Q: What chemical problem does this site pose for a binder?

A: The target, a leucine-rich repeat domain-containing protein from Bacteroidaceae, offers a surface made mostly of loops, where aromatic and other hydrophobic side chains lie among aspartates, serines and exposed backbone. A binder has to cover the greasy parts while giving the polar groups partners. Every structure here, and every gain, loss or unchanged result, is computed rather than measured.

Q: The target sequence is: MKNSKENNNRMNTSIDLSRSETELCSNAFYGNKTVEKVILPDYADTVPANLFKGCINLKEVTLPMDPDIGEAAFEGCKSLTDIHISFYVGSIATNAFRGCRENIRFHADSSGINPKTLKQHIEKELGHSIELYDISGNLVVSTD

The starting nanobody is: EVQLVESGGGLVQAGGSLRLSCVASGIIIDTNVLAWYRQPPGNERDWVATIFKSKTYYADSVKGRFTVSRDNAKNTLYLQMNSLEPEDTATYYCWDFDRRIWGQGTLVTVSS

Computed backbone of the complex, before any changes:
Amino acid sequence: MKNSKENNNRMNTSIDLSRSETELCSNAFYGNKTVEKVILPDYADTVPANLFKGCINLKEVTLPMDPDIGEAAFEGCKSLTDIHISFYVGSIATNAFRGCRENIRFHADSSGINPKTLKQHIEKELGHSIELYDISGNLVVSTD
Amino acid sequence: EVQLVESGGGLVQAGGSLRLSCVASGIIIDTNVLAWYRQPPGNERDWVATIFKSKTYYADSVKGRFTVSRDNAKNTLYLQMNSLEPEDTATYYCWDFDRRIWGQGTLVTVSS
Repeated sequence: MKNSKENNNRMNTSIDLSRSETELCSNAFYGNKTVEKVILPDYADTVPANLFKGCINLKEVTLPMDPDIGEAAFEGCKSLTDIHISFYVGSIATNAFRGCRENIRFHADSSGINPKTLKQHIEKELGHSIELYDISGNLVVSTD
Repeated sequence: EVQLVESGGGLVQAGGSLRLSCVASGIIIDTNVLAWYRQPPGNERDWVATIFKSKTYYADSVKGRFTVSRDNAKNTLYLQMNSLEPEDTATYYCWDFDRRIWGQGTLVTVSS
């Protein structure tokens, strides 16, 4: 209801749930045409199925620390350009990013996992190459 | 006066074991993302292991030999190192991702 968060929090476009202990429900943002930026709860174990399905104006998401990404979680997020990985990501369900841009930028916001290992894992789950930037903002190069 | 203090380093023969501890001083460690890093002589600091909740993650070079664990009642992070090799020689540091603080390090020397 009331939002006491200070950074770029606006009820209709930017939402910061990082310190929320409330369990995320499937479909919580389903079809939301207003939200542009969401920071998900740090401790959530999943990005639930359909969470952002149809969020056509969503541009930027910060993931929980190590979530499994559910079926169609970002389906139809045609404006999504930036995903921040707080630490790691587990499984990524089939069609999680159906209808998204092919060139989403992934950002490793933590130095805890080797960024090349993180990039390889995400590419395995997605089935295609990605752009991953490390904590210093440098593009991670997969050599070898 | 907030700090992480590593201990348990020392000289050990190859094939031996050591257990490192990292105790918080001046704060209570929450259930944060906690990690061990190591810096071999003359080299950059390398990631070793991370613990978050009940999940653990390991660098390929230490899988099966090292175990990270946490005792919240003692405010302590541990690294159990088995089957040590000379290549494990390094200064070992603990790291708290949430507070972005390093410990001062504990030296491990593995002799052949």

How do they meet?

A: Numbering runs sequentially along each chain, without an antibody scheme. The binder's Val33, Thr50 and Tyr57 gather around the target's Phe87, and its Lys53 and Lys55 pair with the target's Asp45 and Asp66. Framework residues Tyr37 and Trp47 hydrogen-bond to the target's backbone at Ser111 and Gly112. Each trial is compared with the parent, the best design so far.

Q: What does mutating the binder's Asp98 to Gln, in CDR3, do?

A: Predicted binding is about the same, so the parent stays. Asp98 grazes the target's Tyr43, while Gln98 grazes Met65, and the binder's Tyr37 loses its bond to the target's Ser111. Removing the charge brings no evident benefit here.

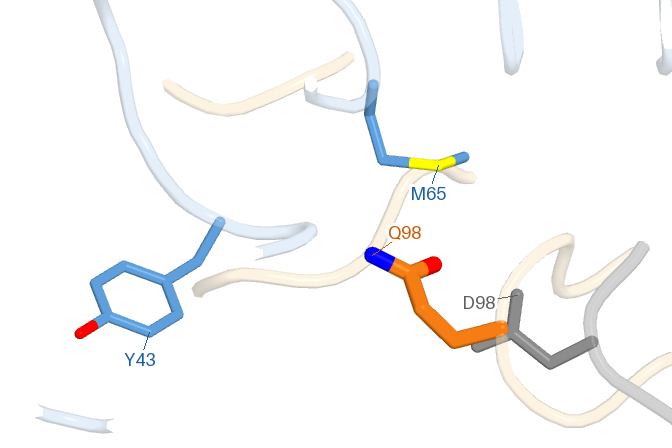
Asp98 to Gln near the target's Tyr43 and Met65, with the old side chain gray, the new one orange and target residues blue. Here and below, any dashes link polar atoms that lie close in one sampled model; the text goes by what most predictions agree on, which may be fewer bonds.

Q: And Arg100 to Leu, also in CDR3?

A: It is predicted to impair binding. Arg100 has no consistent partner on the target, and the variant cannot be placed reliably, so the contacts leave the loss unexplained.

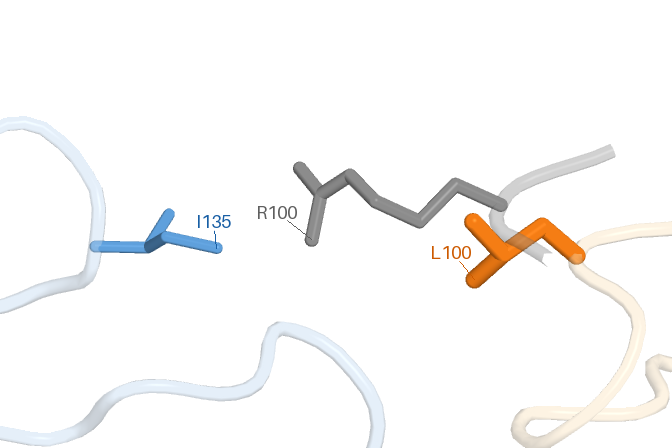
Arg100 to Leu, with the target's Ile135.

Q: What about Arg100 to Gly?

A: This ranks lower, again with an uncertain pose. Since neither a hydrophobic side chain nor the absence of one substitutes for arginine, its charge or polar reach may matter.

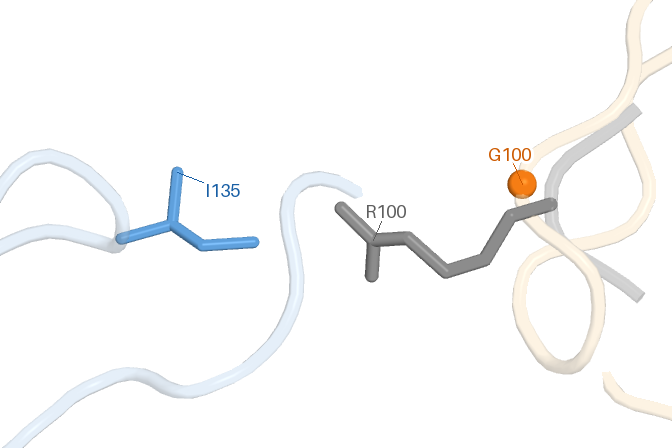
Arg100 to Gly laid onto the parent's pose, with the target's Ile135.

Q: How do Thr50 to Ser and Tyr57 to Leu fare together in CDR2?

A: The pair is a predicted loss, with no dependable model of the complex. In the parent, both residues touch the target's Phe87, and Tyr57 also meets Tyr88 and Ile113 and hydrogen-bonds to Asp66. Leucine cannot make that bond, but this trial cannot separate the mutations.

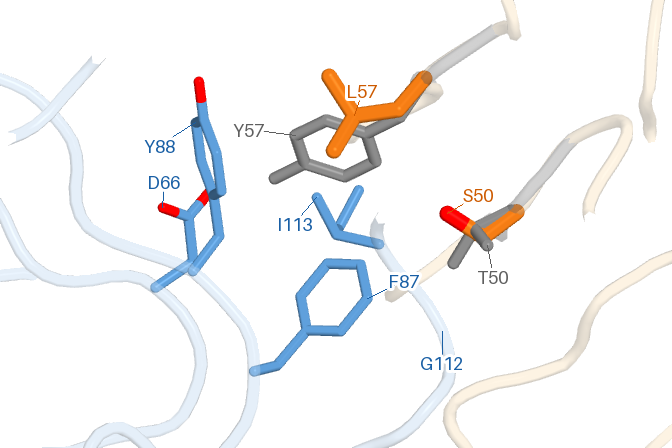
Tyr57 to Leu and Thr50 to Ser laid onto the parent's pose, with the target's Asp66, Phe87, Tyr88, Gly112 and Ile113.

Q: And Thr50 to Arg with Asp98 to Tyr?

A: This variant is predicted to bind more weakly, and its placement is unclear. A long, charged arginine may fit poorly where threonine rests against the target's Phe87, though the new tyrosine could also be responsible.

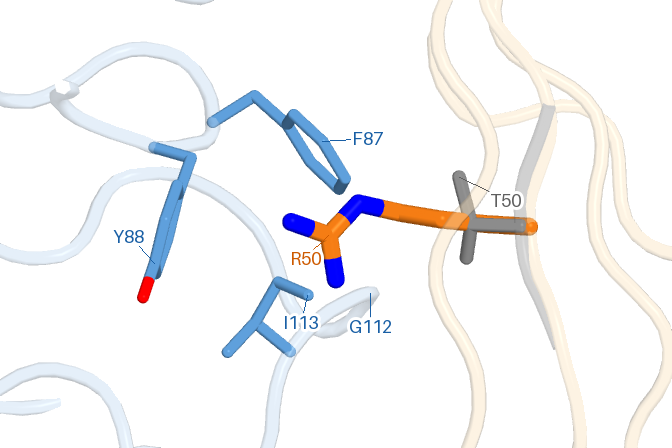
Thr50 to Arg laid onto the parent's pose, with the target's Phe87, Tyr88, Gly112 and Ile113.

Q: What happens with Tyr57 to Gly?

A: It ranks lower, without a trustworthy pose. Glycine offers nothing to replace tyrosine's contacts with the target's Asp66, Phe87, Tyr88 and Ile113, and it may loosen the binder's backbone too.

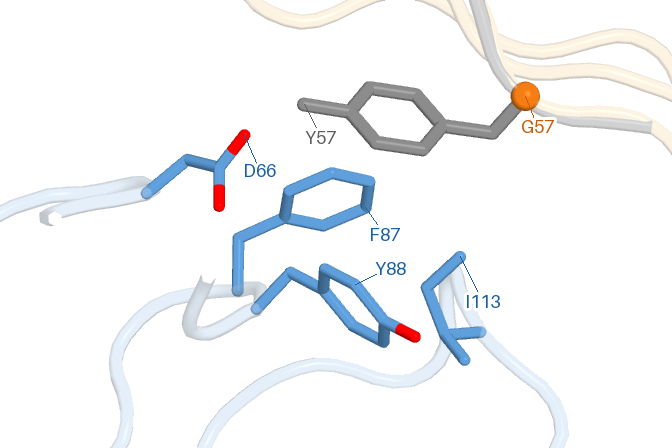
Tyr57 to Gly laid onto the parent's pose, with the target's Asp66, Phe87, Tyr88 and Ile113.

Q: What about Thr50 to Trp with Lys53 to Trp?

A: Together they are predicted to impair binding, and the binding mode is unresolved. The parent's Lys53 forms a salt bridge with the target's Asp45 and a hydrogen bond to the backbone of Tyr43. Losing that charge could hurt, as could crowding Phe87 with a large ring at binder position 50.

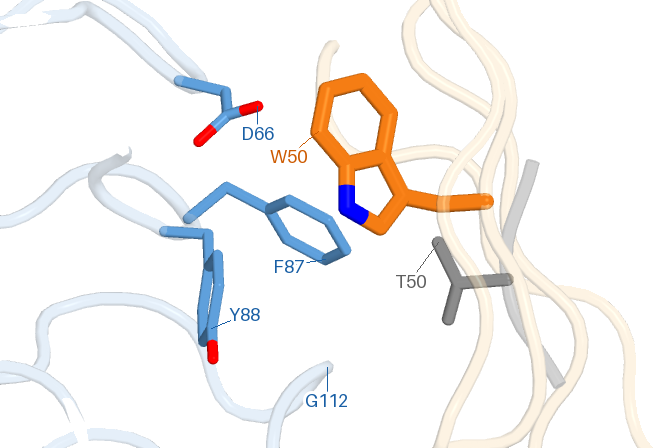
Thr50 to Trp, with the target's Asp66, Phe87, Tyr88 and Gly112.

Q: In CDR1, what does Thr31 to Trp do?

A: The ranking hardly moves, and the parent is retained. Thr31 only brushes the target's Tyr43, and tryptophan finds no lasting contact, so its extra surface apparently goes unused.

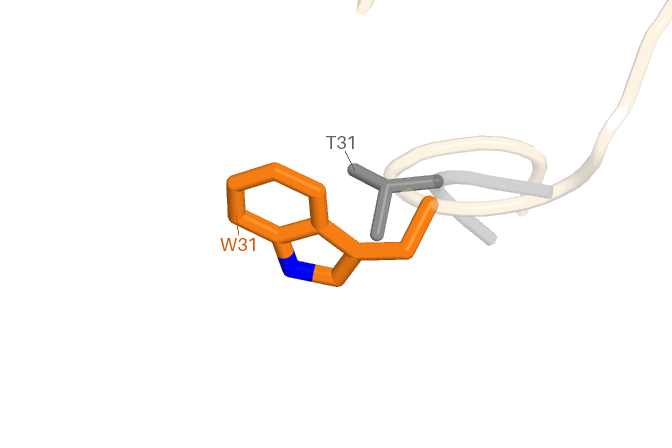
Thr31 to Trp, with the old binder laid onto the new pose and no target residue close enough to draw.

Q: And Thr50 to Ile with Trp95 to Ser, in CDR3?

A: The result is a predicted loss, with the pose in doubt. Isoleucine puts a larger, wholly nonpolar group beside the target's Phe87, while serine removes a ring that lightly touches Ser111 and may support the binder's own structure. Either could account for it.

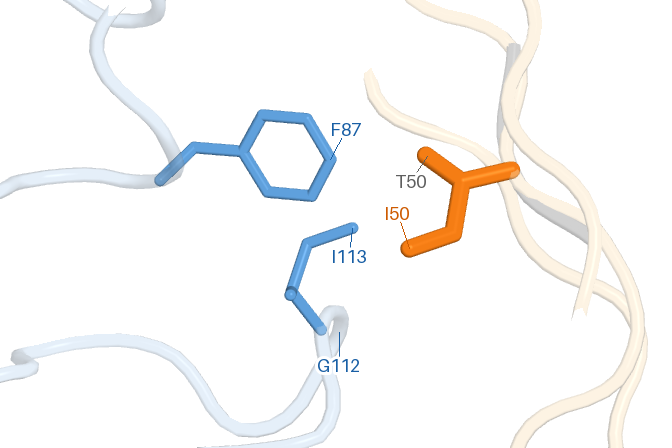
Thr50 to Ile laid onto the parent's pose, with the target's Phe87, Gly112 and Ile113.

Q: How does Tyr57 to Arg fare?

A: It ranks about level with the parent, which stays. Arginine gives up the target's Phe87 and Ile113, keeps Tyr88, and forms salt bridges with Asp66 and Asp68. The pose shifts: the binder's Asp60 pairs with the target's Lys124, but Lys55 loses its salt bridge, and Tyr37 and Trp47 lose their backbone bonds while gaining other contact. The exchanges seem to cancel.

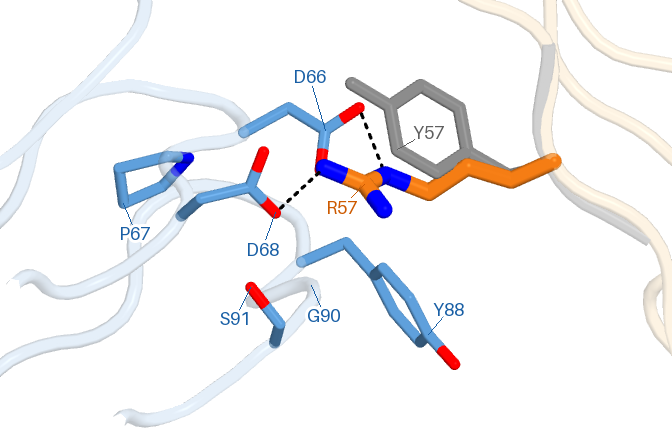
Tyr57 to Arg, with the old binder laid onto the new pose, near the target's Asp66, Asp68 and Tyr88.

Q: What about Val33 to Ser, in CDR1?

A: Binding is predicted to weaken, and no reliable pose emerges. Valine lies against the target's Phe87, and a small polar serine is probably a poor cover for that ring.

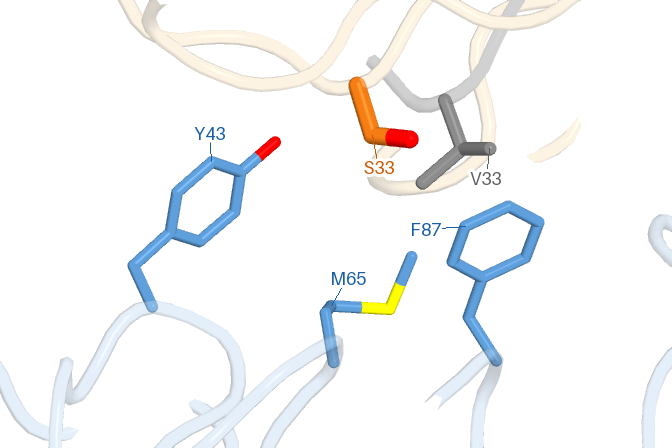
Val33 to Ser, with the target's Tyr43, Met65 and Phe87.

Q: And Thr50 to Ser by itself?

A: This is a large predicted gain, and it becomes the parent. Serine keeps the contact with the target's Phe87 and adds a hydrogen bond to the backbone of Gly112, while the binder's Trp47 loses its own bond there. Dropping threonine's methyl group plausibly lets the hydroxyl turn toward that backbone. It also suggests that Leu57 was the liability in the earlier pair.

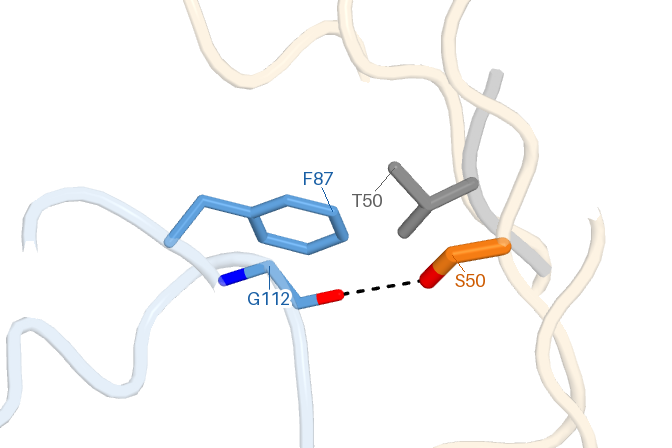
Thr50 to Ser, with the target's Phe87 and Gly112.

Q: With Ser50 in place, what does Tyr57 to Trp do?

A: It ranks lower. Tryptophan still lies against the target's Phe87, Tyr88 and Ile113, but the hydrogen bond to Asp66 disappears. Aromatic bulk alone seems insufficient without tyrosine's hydroxyl.

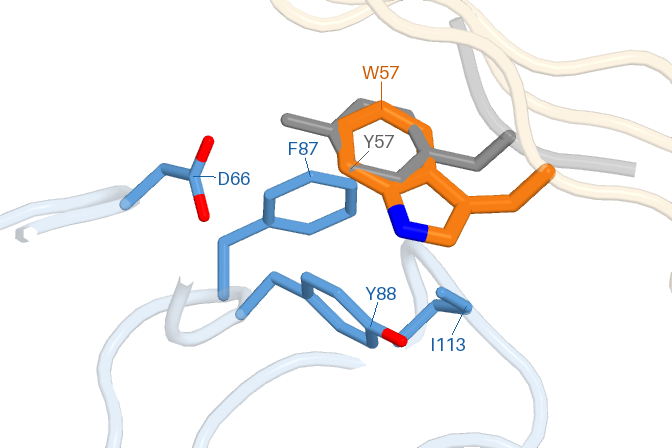
Tyr57 to Trp, with the target's Asp66, Phe87, Tyr88 and Ile113.

Q: What about Phe97 to Leu, in CDR3?

A: It is predicted to improve binding and is carried forward. In the parent, Phe97 touches the target's Met65, Asp109 and Ser111. Leucine settles against Ser110 instead, and the binder's Trp47 regains its bond to Gly112. The smaller side chain may let this target loop sit more comfortably against the framework.

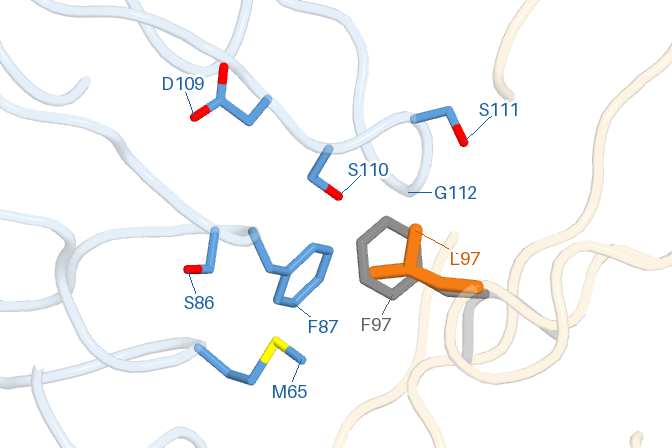
Phe97 to Leu, with the target's Met65, Phe87 and the loop from Asp109 to Gly112.

Q: On the parent with Ser50 and Leu97, how does Val33 to Ile fare?

A: The variant is predicted to bind more weakly. Isoleucine keeps the target's Phe87 and reaches Met65, but the binder's Phe52 loses touch with Phe87. The added carbon may displace that neighbour. Taken with the serine result, this points to a space sized for valine.

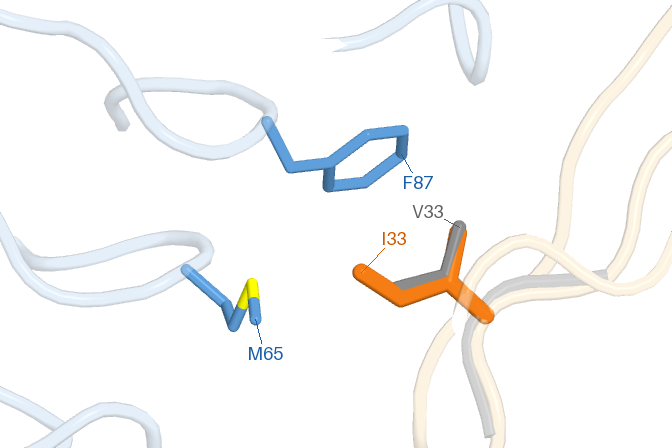
Val33 to Ile, with the target's Met65 and Phe87.

Q: And Phe52 to Ile, in CDR2?

A: That is a large predicted loss. Phenylalanine spans the target's Tyr43, Met65, Asp66 and Phe87, whereas isoleucine retains only Asp66 and Phe87. Being hydrophobic is apparently not enough, and the broad, flat ring seems necessary to bridge the patch.

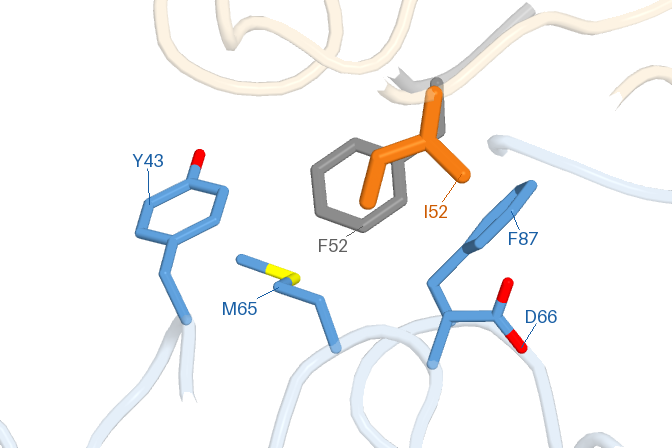
Phe52 to Ile, with the target's Tyr43, Met65, Asp66 and Phe87.

Q: What does Tyr57 to Arg do on this parent?

A: Here it ranks far lower. Arginine again pairs with the target's Asp66 and Asp68 and abandons Phe87 and Ile113. The binder's Trp47 loses Gly112 and Asn114, Tyr37 moves its bond from Ser111 to Gly112, and Lys55 gains one to the backbone of Asp45. A trade that was even in the starting design probably costs more once the fit around Phe87 and Gly112 has improved.

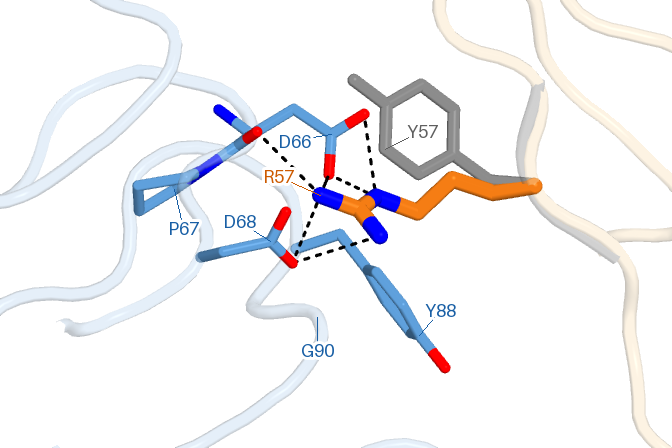
Tyr57 to Arg, with the old binder laid onto the new pose, beside the target's Asp66, Asp68 and Tyr88.

Q: And Thr31 to Asn together with Asp98 to Gln?

A: The pair is predicted to bind more tightly and becomes the parent. Asn31 rests against the target's Tyr43, which threonine only skimmed. Gln98 keeps the hydrogen bond to Tyr43 that Asp98 has in the preceding parent, and adds contact with Met65. Gln98 alone was neutral, but in a different background, so neither mutation can take sole credit.

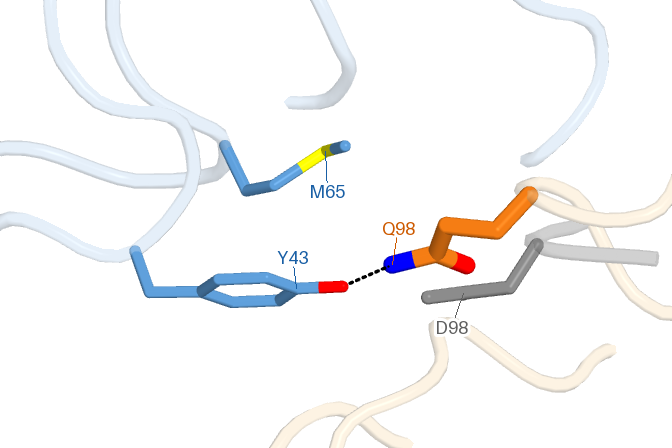
Asp98 to Gln, beside the target's Tyr43 and Met65.

Q: Which design is best overall?

A: The one carrying Thr31 to Asn, Thr50 to Ser, Phe97 to Leu and Asp98 to Gln. It ranks far higher than the start, and its interface is modelled with confidence.

Its sequence is: EVQLVESGGGLVQAGGSLRLSCVASGIIIDNNVLAWYRQPPGNERDWVASIFKSKTYYADSVKGRFTVSRDNAKNTLYLQMNSLEPEDTATYYCWDLQRRIWGQGTLVTVSS

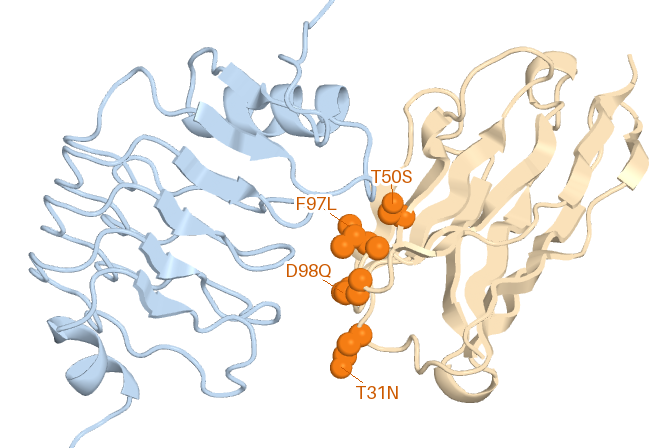
The final complex, with the target pale blue, the binder pale orange and side chains that differ from the start as orange spheres.

Q: What does this target want from a binder?

A: The predictions favor a closely fitted hydrophobic cluster around the target's Phe87: valine at binder position 33, phenylalanine at 52 reaching across to Tyr43 and Met65, and tyrosine at 57, whose hydroxyl also serves Asp66. Beside it, they favor a small hydrogen-bonding serine at 50 and leucine over phenylalanine at 97.

Polar partners complete the modelled interface. The binder's Tyr37, Trp47, Trp95 and Arg100 bond to the target loop from Asp109 to Gly112, Lys53 and Lys55 meet Asp45 and Asp66, and Asn31 and Gln98, favored as a pair, lie against Tyr43.

The predictions argue against resizing Val33, replacing Arg100 with leucine or glycine, or giving up the ring at 52 or the tyrosine at 57, even for new salt bridges. Bulk at 50 also looks unfavorable, though it appears only alongside other mutations.